Substitutions in a nanobody against a halobacterial output domain

A glutamate sits on one of the target's helices, its negative charge next to a nonpolar patch of leucine, alanine and valine. The target is a Halobacterial output domain-containing protein from Halogeometricum, and the binder is a nanobody. Every structure and binding outcome here comes from computation rather than experiment.

Target sequence: MVTSANSSSVTADADEAISLAVVEAVSVAADTPVLELPPLYDAIDPDVLDELFAGRQAAERITFRYAGHLVTVHGDRTIEILDVDEAQTCRST

Starting nanobody: QLQLVESGGGLVQAGGSMRLSCAASRNIYNYIVGWHRQAPGKQRELVAYILLRYPDYADSVKGRFTISRDNTKNTVYLQMNSLKVEDTAVYYCAADRYPGIYDYWGQGTQVTVSS

Computed backbone of the complex, before any changes:
């Protein structure tokens, strides 16, 4: 997988909710205002996501689809966004 | 329960400046906090919001308005410069934990810009 061609990344500070950092990163990647994005909870429970990455016992990484993108959150709180440009992804709701 | 209280509205001459404040009853850093306005006979419209450290603005106010926050005071500000008569509206502070999930609103504060 070539992650550098159509990907972006951002790292959330320890006091920043991962769920909000994901929404912001996808908003930038999709060139779509935050308030026009689909609800994150349709893709993943935001509270669970926040808890999984809240401390040093964070999950190794989690990948999920959100708003036409493949989102990977790493244990160091780095968020990678890959644009999934296929016909089959335009129907993900 | 989250309470939001706006202040700072009033009457100002066109070209003038005004700062609105939105004081929250608890820490709101991990909320999306925004300002909306509703002029008479118009639909309520988003003016500006701040998500974590990232502000964004409606095109009609970009370059004139600045949203900011002071997390030690649980307060979000809207600095409005170069005010125009068309900025006249009731301004509302709103906070959302997630886009489209929470709907906490203040009571609104009137801003009137006279020519």
């Amino acid at each position: 997988m070539v992650t550098s061609a159509n990907s972006s990344s951002v790292t959330a500070d320890a006091d920043e909710a991962i769920s909000l950092a994901v929404v912001e990163a996808v908003s930038v990647a999709a060139d779509t205002p935050v308030l026009e994005l689909p609800p994150l909870y349709d893709a993943i429970d935001p509270d669970v996501l926040d808890e999984l990455f809240a401390g040093r016992q964070a999950a190794e990484r989690i990948t999920f689809r959100y708003a036409g993108h493949l989102v990977t959150v790493h244990g160091d709180r780095t968020i990678e966004i890959l644009d999934v440009d296929e016909a089959q992804t335009c129907r993900s709701t | 329960q989250l309470q939001l209280v706006e202040s700072g509205g009033g009457l100002v001459q066109a070209g003038g400046s005004m700062r609105l404040s939105c004081a929250a009853s608890r820490n709101i850093y991990n909320y999306i906090v925004g300002w909306h306005r509703q002029a008479p006979g118009k639909q309520r419209e988003l003016v500006a919001y701040i998500l974590l450290r990232y502000p964004d603005y409606a095109d009609s106010v970009k370059g004139r308005f600045t949203i900011s926050r002071d997390n030690t005071k649980n307060t979000v500000y809207l600095q409005m410069n170069s005010l125009k008569v068309e900025d006249t509206a009731v301004y509302y502070c709103a906070a959302d934990r997630y886009p489209g999930i929470y709907d906490y609103w203040g009571q609104g504060t009137q801003v009137t810009v006279s020519s």

Numbering runs sequentially along each chain, without an antibody scheme. Residues belong to the binder unless marked as the target's. Each variant is compared with the parent sequence, the best design up to that point.

Problem: Would Y98M with I101K tighten or loosen the grip on the target?

Solution: Neither, by prediction, so the parent sequence stays. In CDR3, Met98 keeps Tyr98's contact with target Pro46 and adds target Leu40, but loses the hydrogen bond to target Asp47. Lys101 gives up Ile101's contact with target Tyr41. The gain may offset the losses.

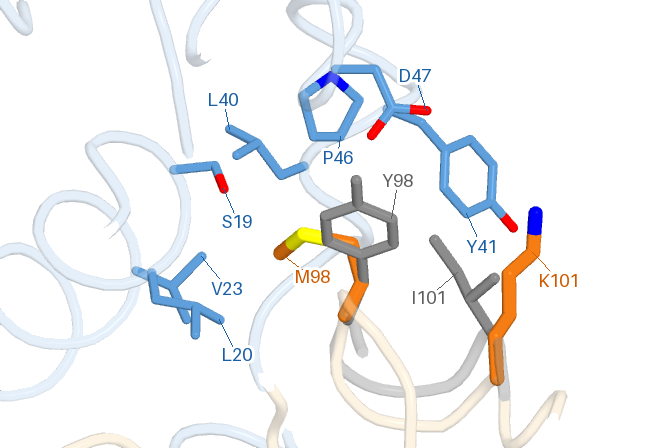
Y98M and I101K, with old side chains gray, new ones orange and target residues blue, including Leu40, Tyr41, Pro46 and Asp47. Each close-up shows one of several predicted models, with close polar atoms joined by dashes; the text follows the consensus of the predictions, so the two can differ.

Problem: Does L51R hurt binding?

Solution: No, predicted binding is essentially unchanged, and Leu51 stays. Arginine at this CDR2 position still lies against target Leu20 and Val34 and adds a salt bridge to target Glu24. Losses elsewhere, including Tyr29's hydrogen bond to target Glu16, may cancel the benefit.

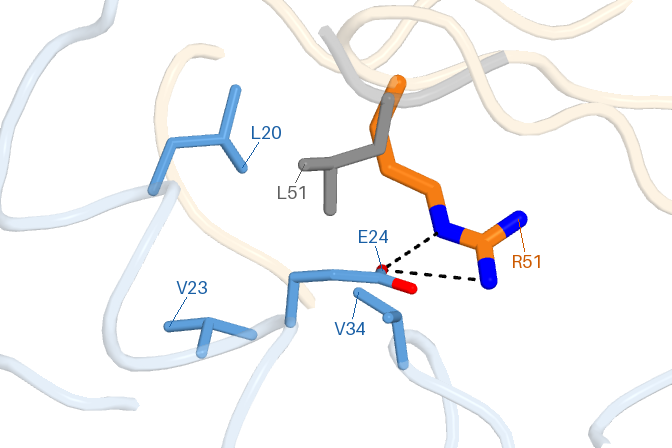
L51R beside target Leu20, Val23, Glu24 and Val34.

Problem: Imagine a variant differing from the parent sequence only by N30Y. How would its affinity compare?

Solution: Its predicted affinity is lower, and it is set aside. Asn30, in CDR1, touches target Ala17 and hydrogen-bonds to the backbone of target Asp15 and Ala17. A bulky ring probably cannot copy those bonds, though the variant's placement is too uncertain to tell.

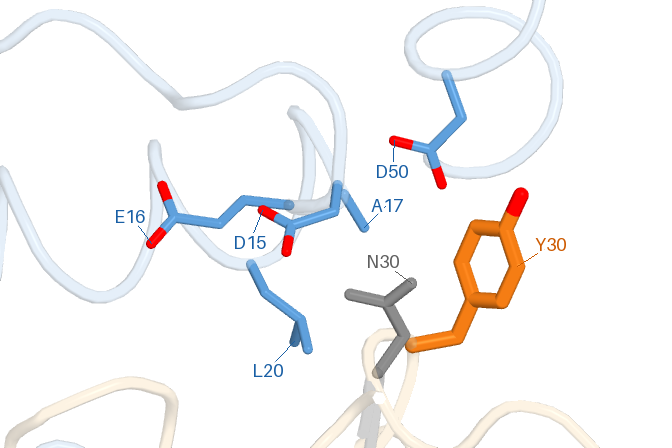
N30Y near target Asp15, Glu16 and Ala17.

Problem: Suppose Y49K is introduced. What happens to binding?

Solution: Computed binding falls sharply, so Tyr49 stays. This CDR2 ring rests on target Val34, while the variant has no reliable modelled position. A flexible, charged lysine is plausibly a poor cover for that nonpolar surface.

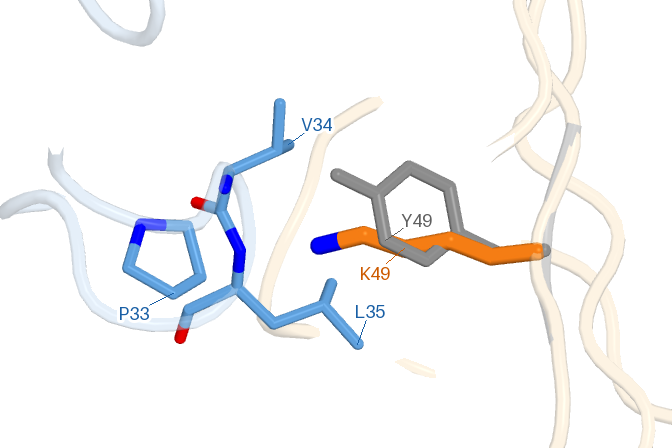
Y49K, laid onto the parent's pose, with target Pro33, Val34 and Leu35.

Problem: In which direction, if any, does Y29R move binding?

Solution: Upward: predicted binding improves, and this becomes the parent sequence. In CDR1, Tyr29 touches target Asp15 and Glu16 and hydrogen-bonds to the latter. Arg29 instead forms a salt bridge with target Asp15, and Arg53 gains one with target Glu24. Positive charge appears to suit this acidic surface, although the shifts in CDR2 may also contribute.

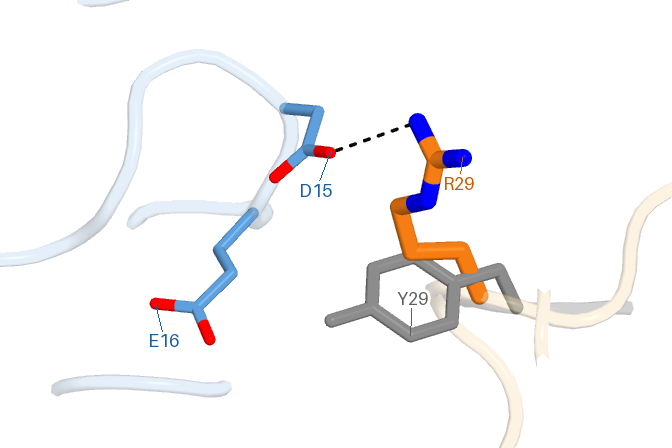
Y29R beside target Asp15 and Glu16.

Problem: With Arg29 in place, is binding lost with N30Y?

Solution: Yes, modelled binding declines, and Asn30 stays. Tyr30 touches target Ala17 and Asp50 but lacks asparagine's hydrogen bonds to the target backbone. The salt bridges from Arg29 to target Asp15 and Arg53 to target Glu24 also disappear, suggesting that the ring disturbs the wider fit.

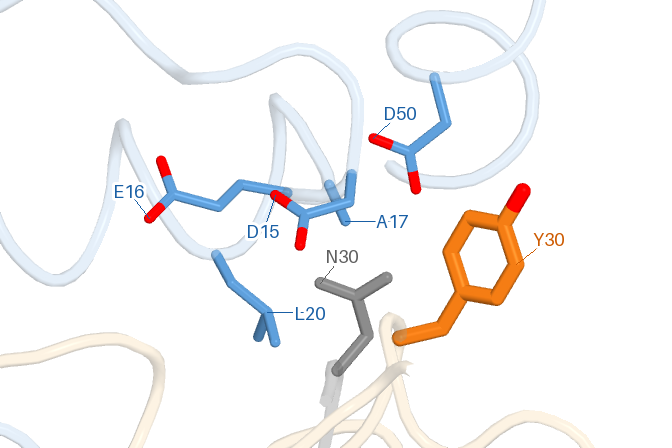
N30Y among target Asp15, Glu16, Ala17, Leu20 and Asp50.

Problem: Would Y49K with R53Q tighten or loosen the grip?

Solution: The predicted grip loosens greatly, and neither is kept. In the parent sequence, Tyr49 lies against target Val34 and Leu35, while Arg53, also in CDR2, forms salt bridges with target Glu16 and Glu24. Neutral glutamine cannot make such bridges, but the variant cannot be placed reliably, and Y49K alone may explain the drop.

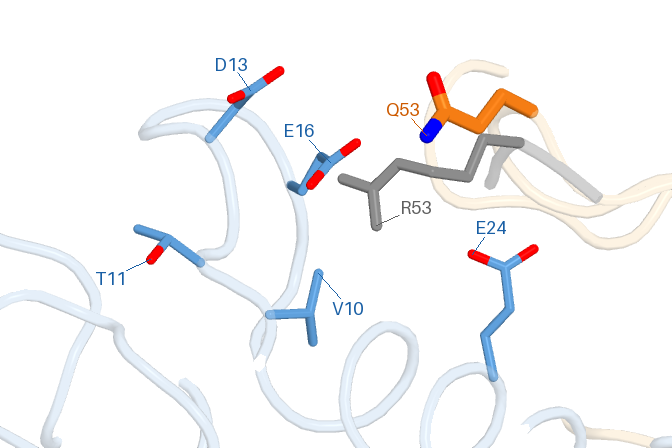
R53Q, overlaid on the parent's pose, near target Asp13, Glu16 and Glu24.

Problem: Does L52V hurt binding?

Solution: No, it is predicted to help and is carried forward. Like leucine, Val52 in CDR2 touches target Glu16, Leu20 and Ala21, and its backbone hydrogen-bonds to target Glu24. Elsewhere, framework Asn71 gains a hydrogen bond to the backbone of target Asp15 and Arg97 pairs with target Asp50, while Arg29 and Asn30 lose their bonds to target Asp15. The shorter side chain may let the binder settle differently.

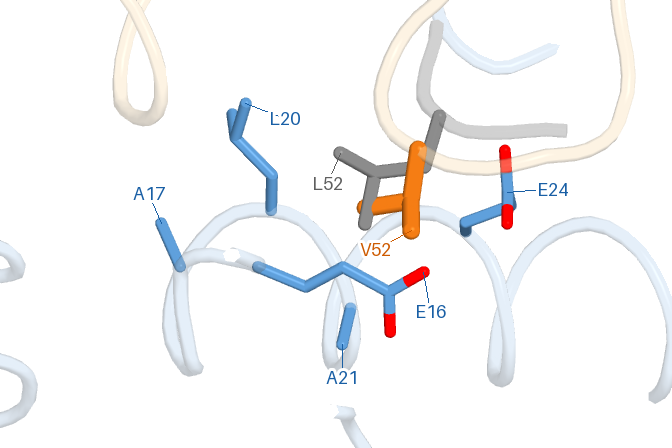
L52V with target Glu16, Leu20, Ala21 and Glu24.

Problem: Picture the parent sequence with R29V and Y31K. How would its affinity compare?

Solution: Computed affinity is higher, and both CDR1 substitutions are kept. Arg29 by now only touches target Asp15, whereas Val29 fits against target Asp15, Glu16 and Ala17. Position 31 just grazes target Leu20 before and after. Closer packing at 29 is a plausible cause, but neither substitution is tested alone.

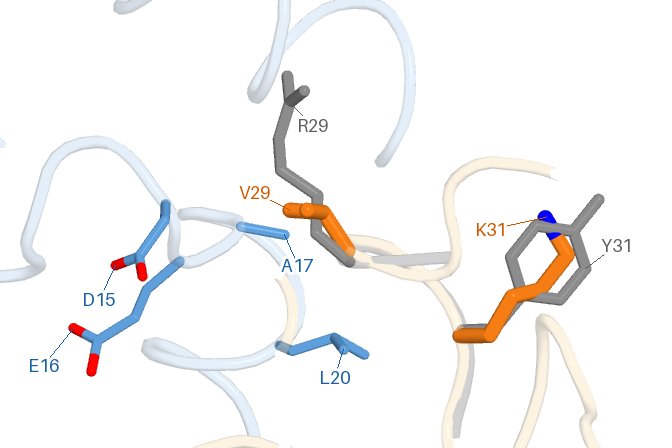
R29V and Y31K near target Asp15, Glu16, Ala17 and Leu20.

Problem: What happens to binding if R53E is introduced?

Solution: Predicted binding decreases steeply, so Arg53 stays. The arginine forms salt bridges with target Asp13 and Glu16 and hydrogen-bonds to the backbone of target Thr11. The variant yields no dependable complex, probably because glutamate brings negative charge into an acidic cluster.

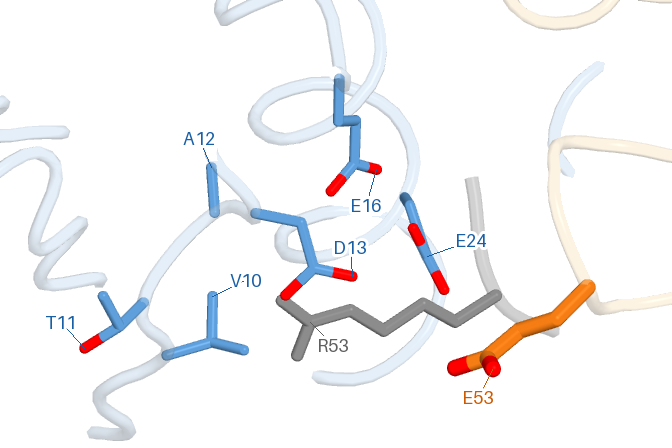
R53E beside target Thr11, Asp13, Glu16 and Glu24.

Problem: For N30L, give the direction of any change in binding.

Solution: Downward: modelled binding deteriorates greatly, and the variant is dropped. Asn30 now only brushes target Ala17, Leu20, Asp47 and Asp50, and the leucine variant's position is uncertain. Such light contacts do not explain so large a loss.

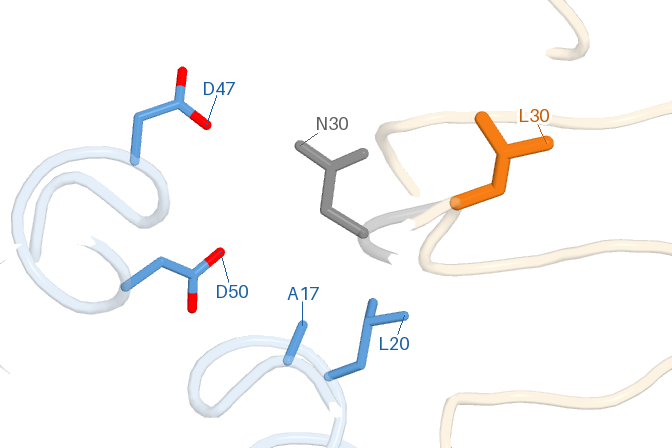
N30L, laid onto the parent's pose, with target Ala17, Leu20, Asp47 and Asp50.

Problem: Is binding lost with D96G?

Solution: No, a gain is predicted, and Gly96 joins the parent sequence. Neither residue at this CDR3 position makes a lasting target contact, so contacts offer no explanation. Removing a negative charge may ease the approach to an acidic target, or glycine may relax the loop.

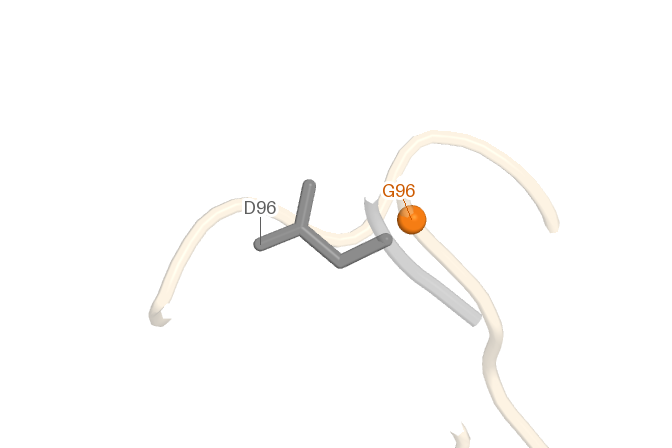
D96G, with no target residue close enough to draw.

Problem: Would R53G tighten or loosen the grip?

Solution: It is expected to loosen it severely, and Arg53 stays. Glycine has no side chain to replace arginine's salt bridge to target Glu16 or its hydrogen bond to target Thr11, and no trustworthy pose emerges. Since a neutral replacement also fares badly, arginine's own contacts seem to matter.

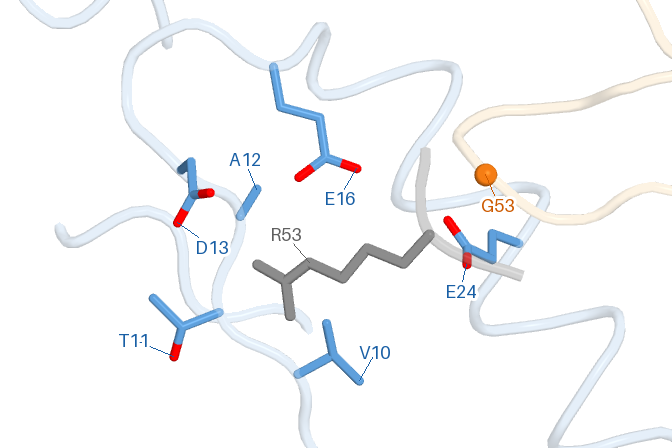
R53G near target Thr11, Asp13, Glu16 and Glu24.

Problem: Does L51K with R53W hurt binding?

Solution: Yes, predicted binding suffers greatly, and neither is kept. Leu51 lies against target Val23, Glu24 and Val34, and Arg53 pairs with target Glu16; the variant's contacts are uncertain. Losing arginine fits the other results at 53, but lysine's share cannot be separated.

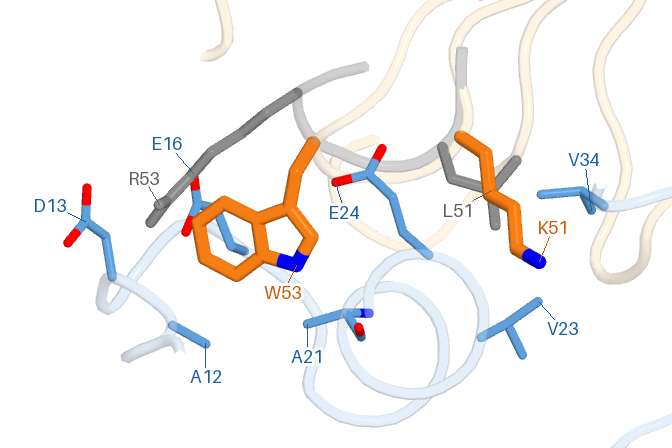
L51K and R53W, overlaid on the parent's pose, with target Glu16, Val23, Glu24 and Val34.

Problem: Imagine the parent sequence with Y54N and P99Y. How would its affinity compare?

Solution: Modelled affinity is lower, so both are set aside. In CDR2, Asn54 keeps tyrosine's contacts with target Glu24 but loses target Val28. In CDR3, Tyr99 keeps proline's contact with target Val34, adds target Leu35 and hydrogen-bonds to the backbone of target Leu37 and Pro38. Losing the ring at 54 or proline's rigidity may outweigh these additions.

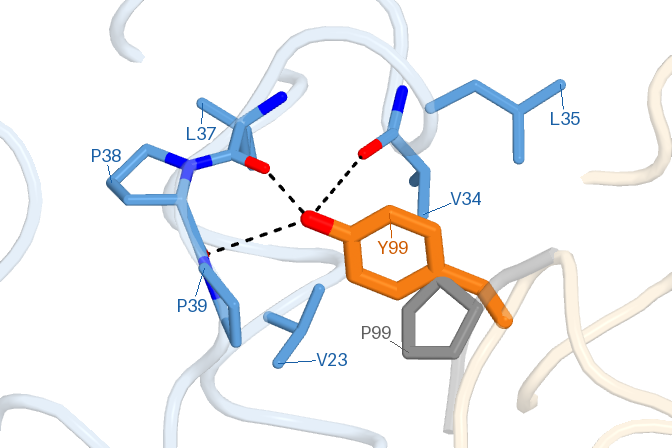
P99Y beside target Val34, Leu35, Leu37 and Pro38.

Problem: Suppose N30F is introduced. What happens to binding?

Solution: Computed binding decreases sharply, and Asn30 stays. Its glancing contacts with target Ala17, Leu20, Asp47 and Asp50 do not explain this, and the variant cannot be positioned with confidence. Together with tyrosine and leucine, phenylalanine suggests that this spot needs a small polar residue.

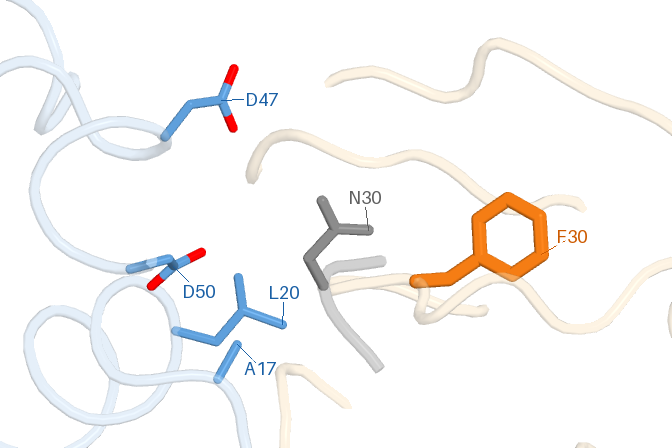
N30F, laid onto the parent's pose, near target Ala17, Leu20, Asp47 and Asp50.

The best design in the series carries Y29V, Y31K, L52V and D96G, and is predicted to bind far better than the start, with a confidently modelled interface.

Final sequence: QLQLVESGGGLVQAGGSMRLSCAASRNIVNKIVGWHRQAPGKQRELVAYILVRYPDYADSVKGRFTISRDNTKNTVYLQMNSLKVEDTAVYYCAAGRYPGIYDYWGQGTQVTVSS

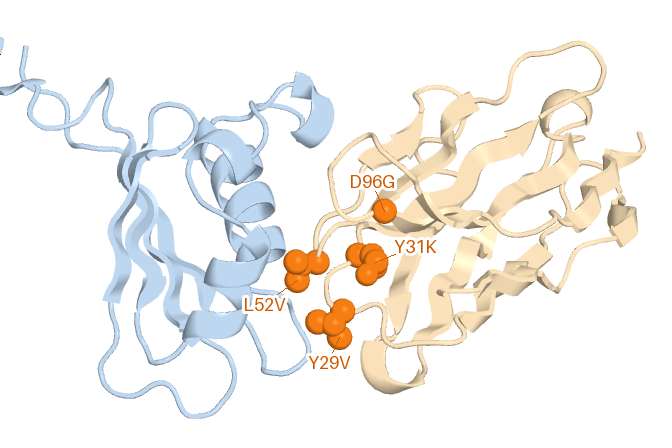
The final complex, with the target pale blue, the binder pale orange and side chains that differ from the start as orange spheres.

The predictions favor a binder that covers this target's nonpolar patch and meets the surrounding acids with arginine. Ile32, Tyr49, Leu51, Val52, Tyr54 and Pro99 supply nonpolar or aromatic surface for target Leu20, Ala21, Val23, Val28, Val34 and Leu35, while the backbone of residues 52 to 54 hydrogen-bonds to target Glu24. Arg53 pairs with target Glu16, and Arg97 with target Asp47 and Asp50.

They also favor compact valine at 52, glycine over aspartate at 96, and valine at 29 together with lysine at 31. They argue against replacing Arg53, putting lysine at 49, combining Asn54 with Tyr99, or exchanging Asn30 for a bulkier, less polar residue, even when it seems to touch very little.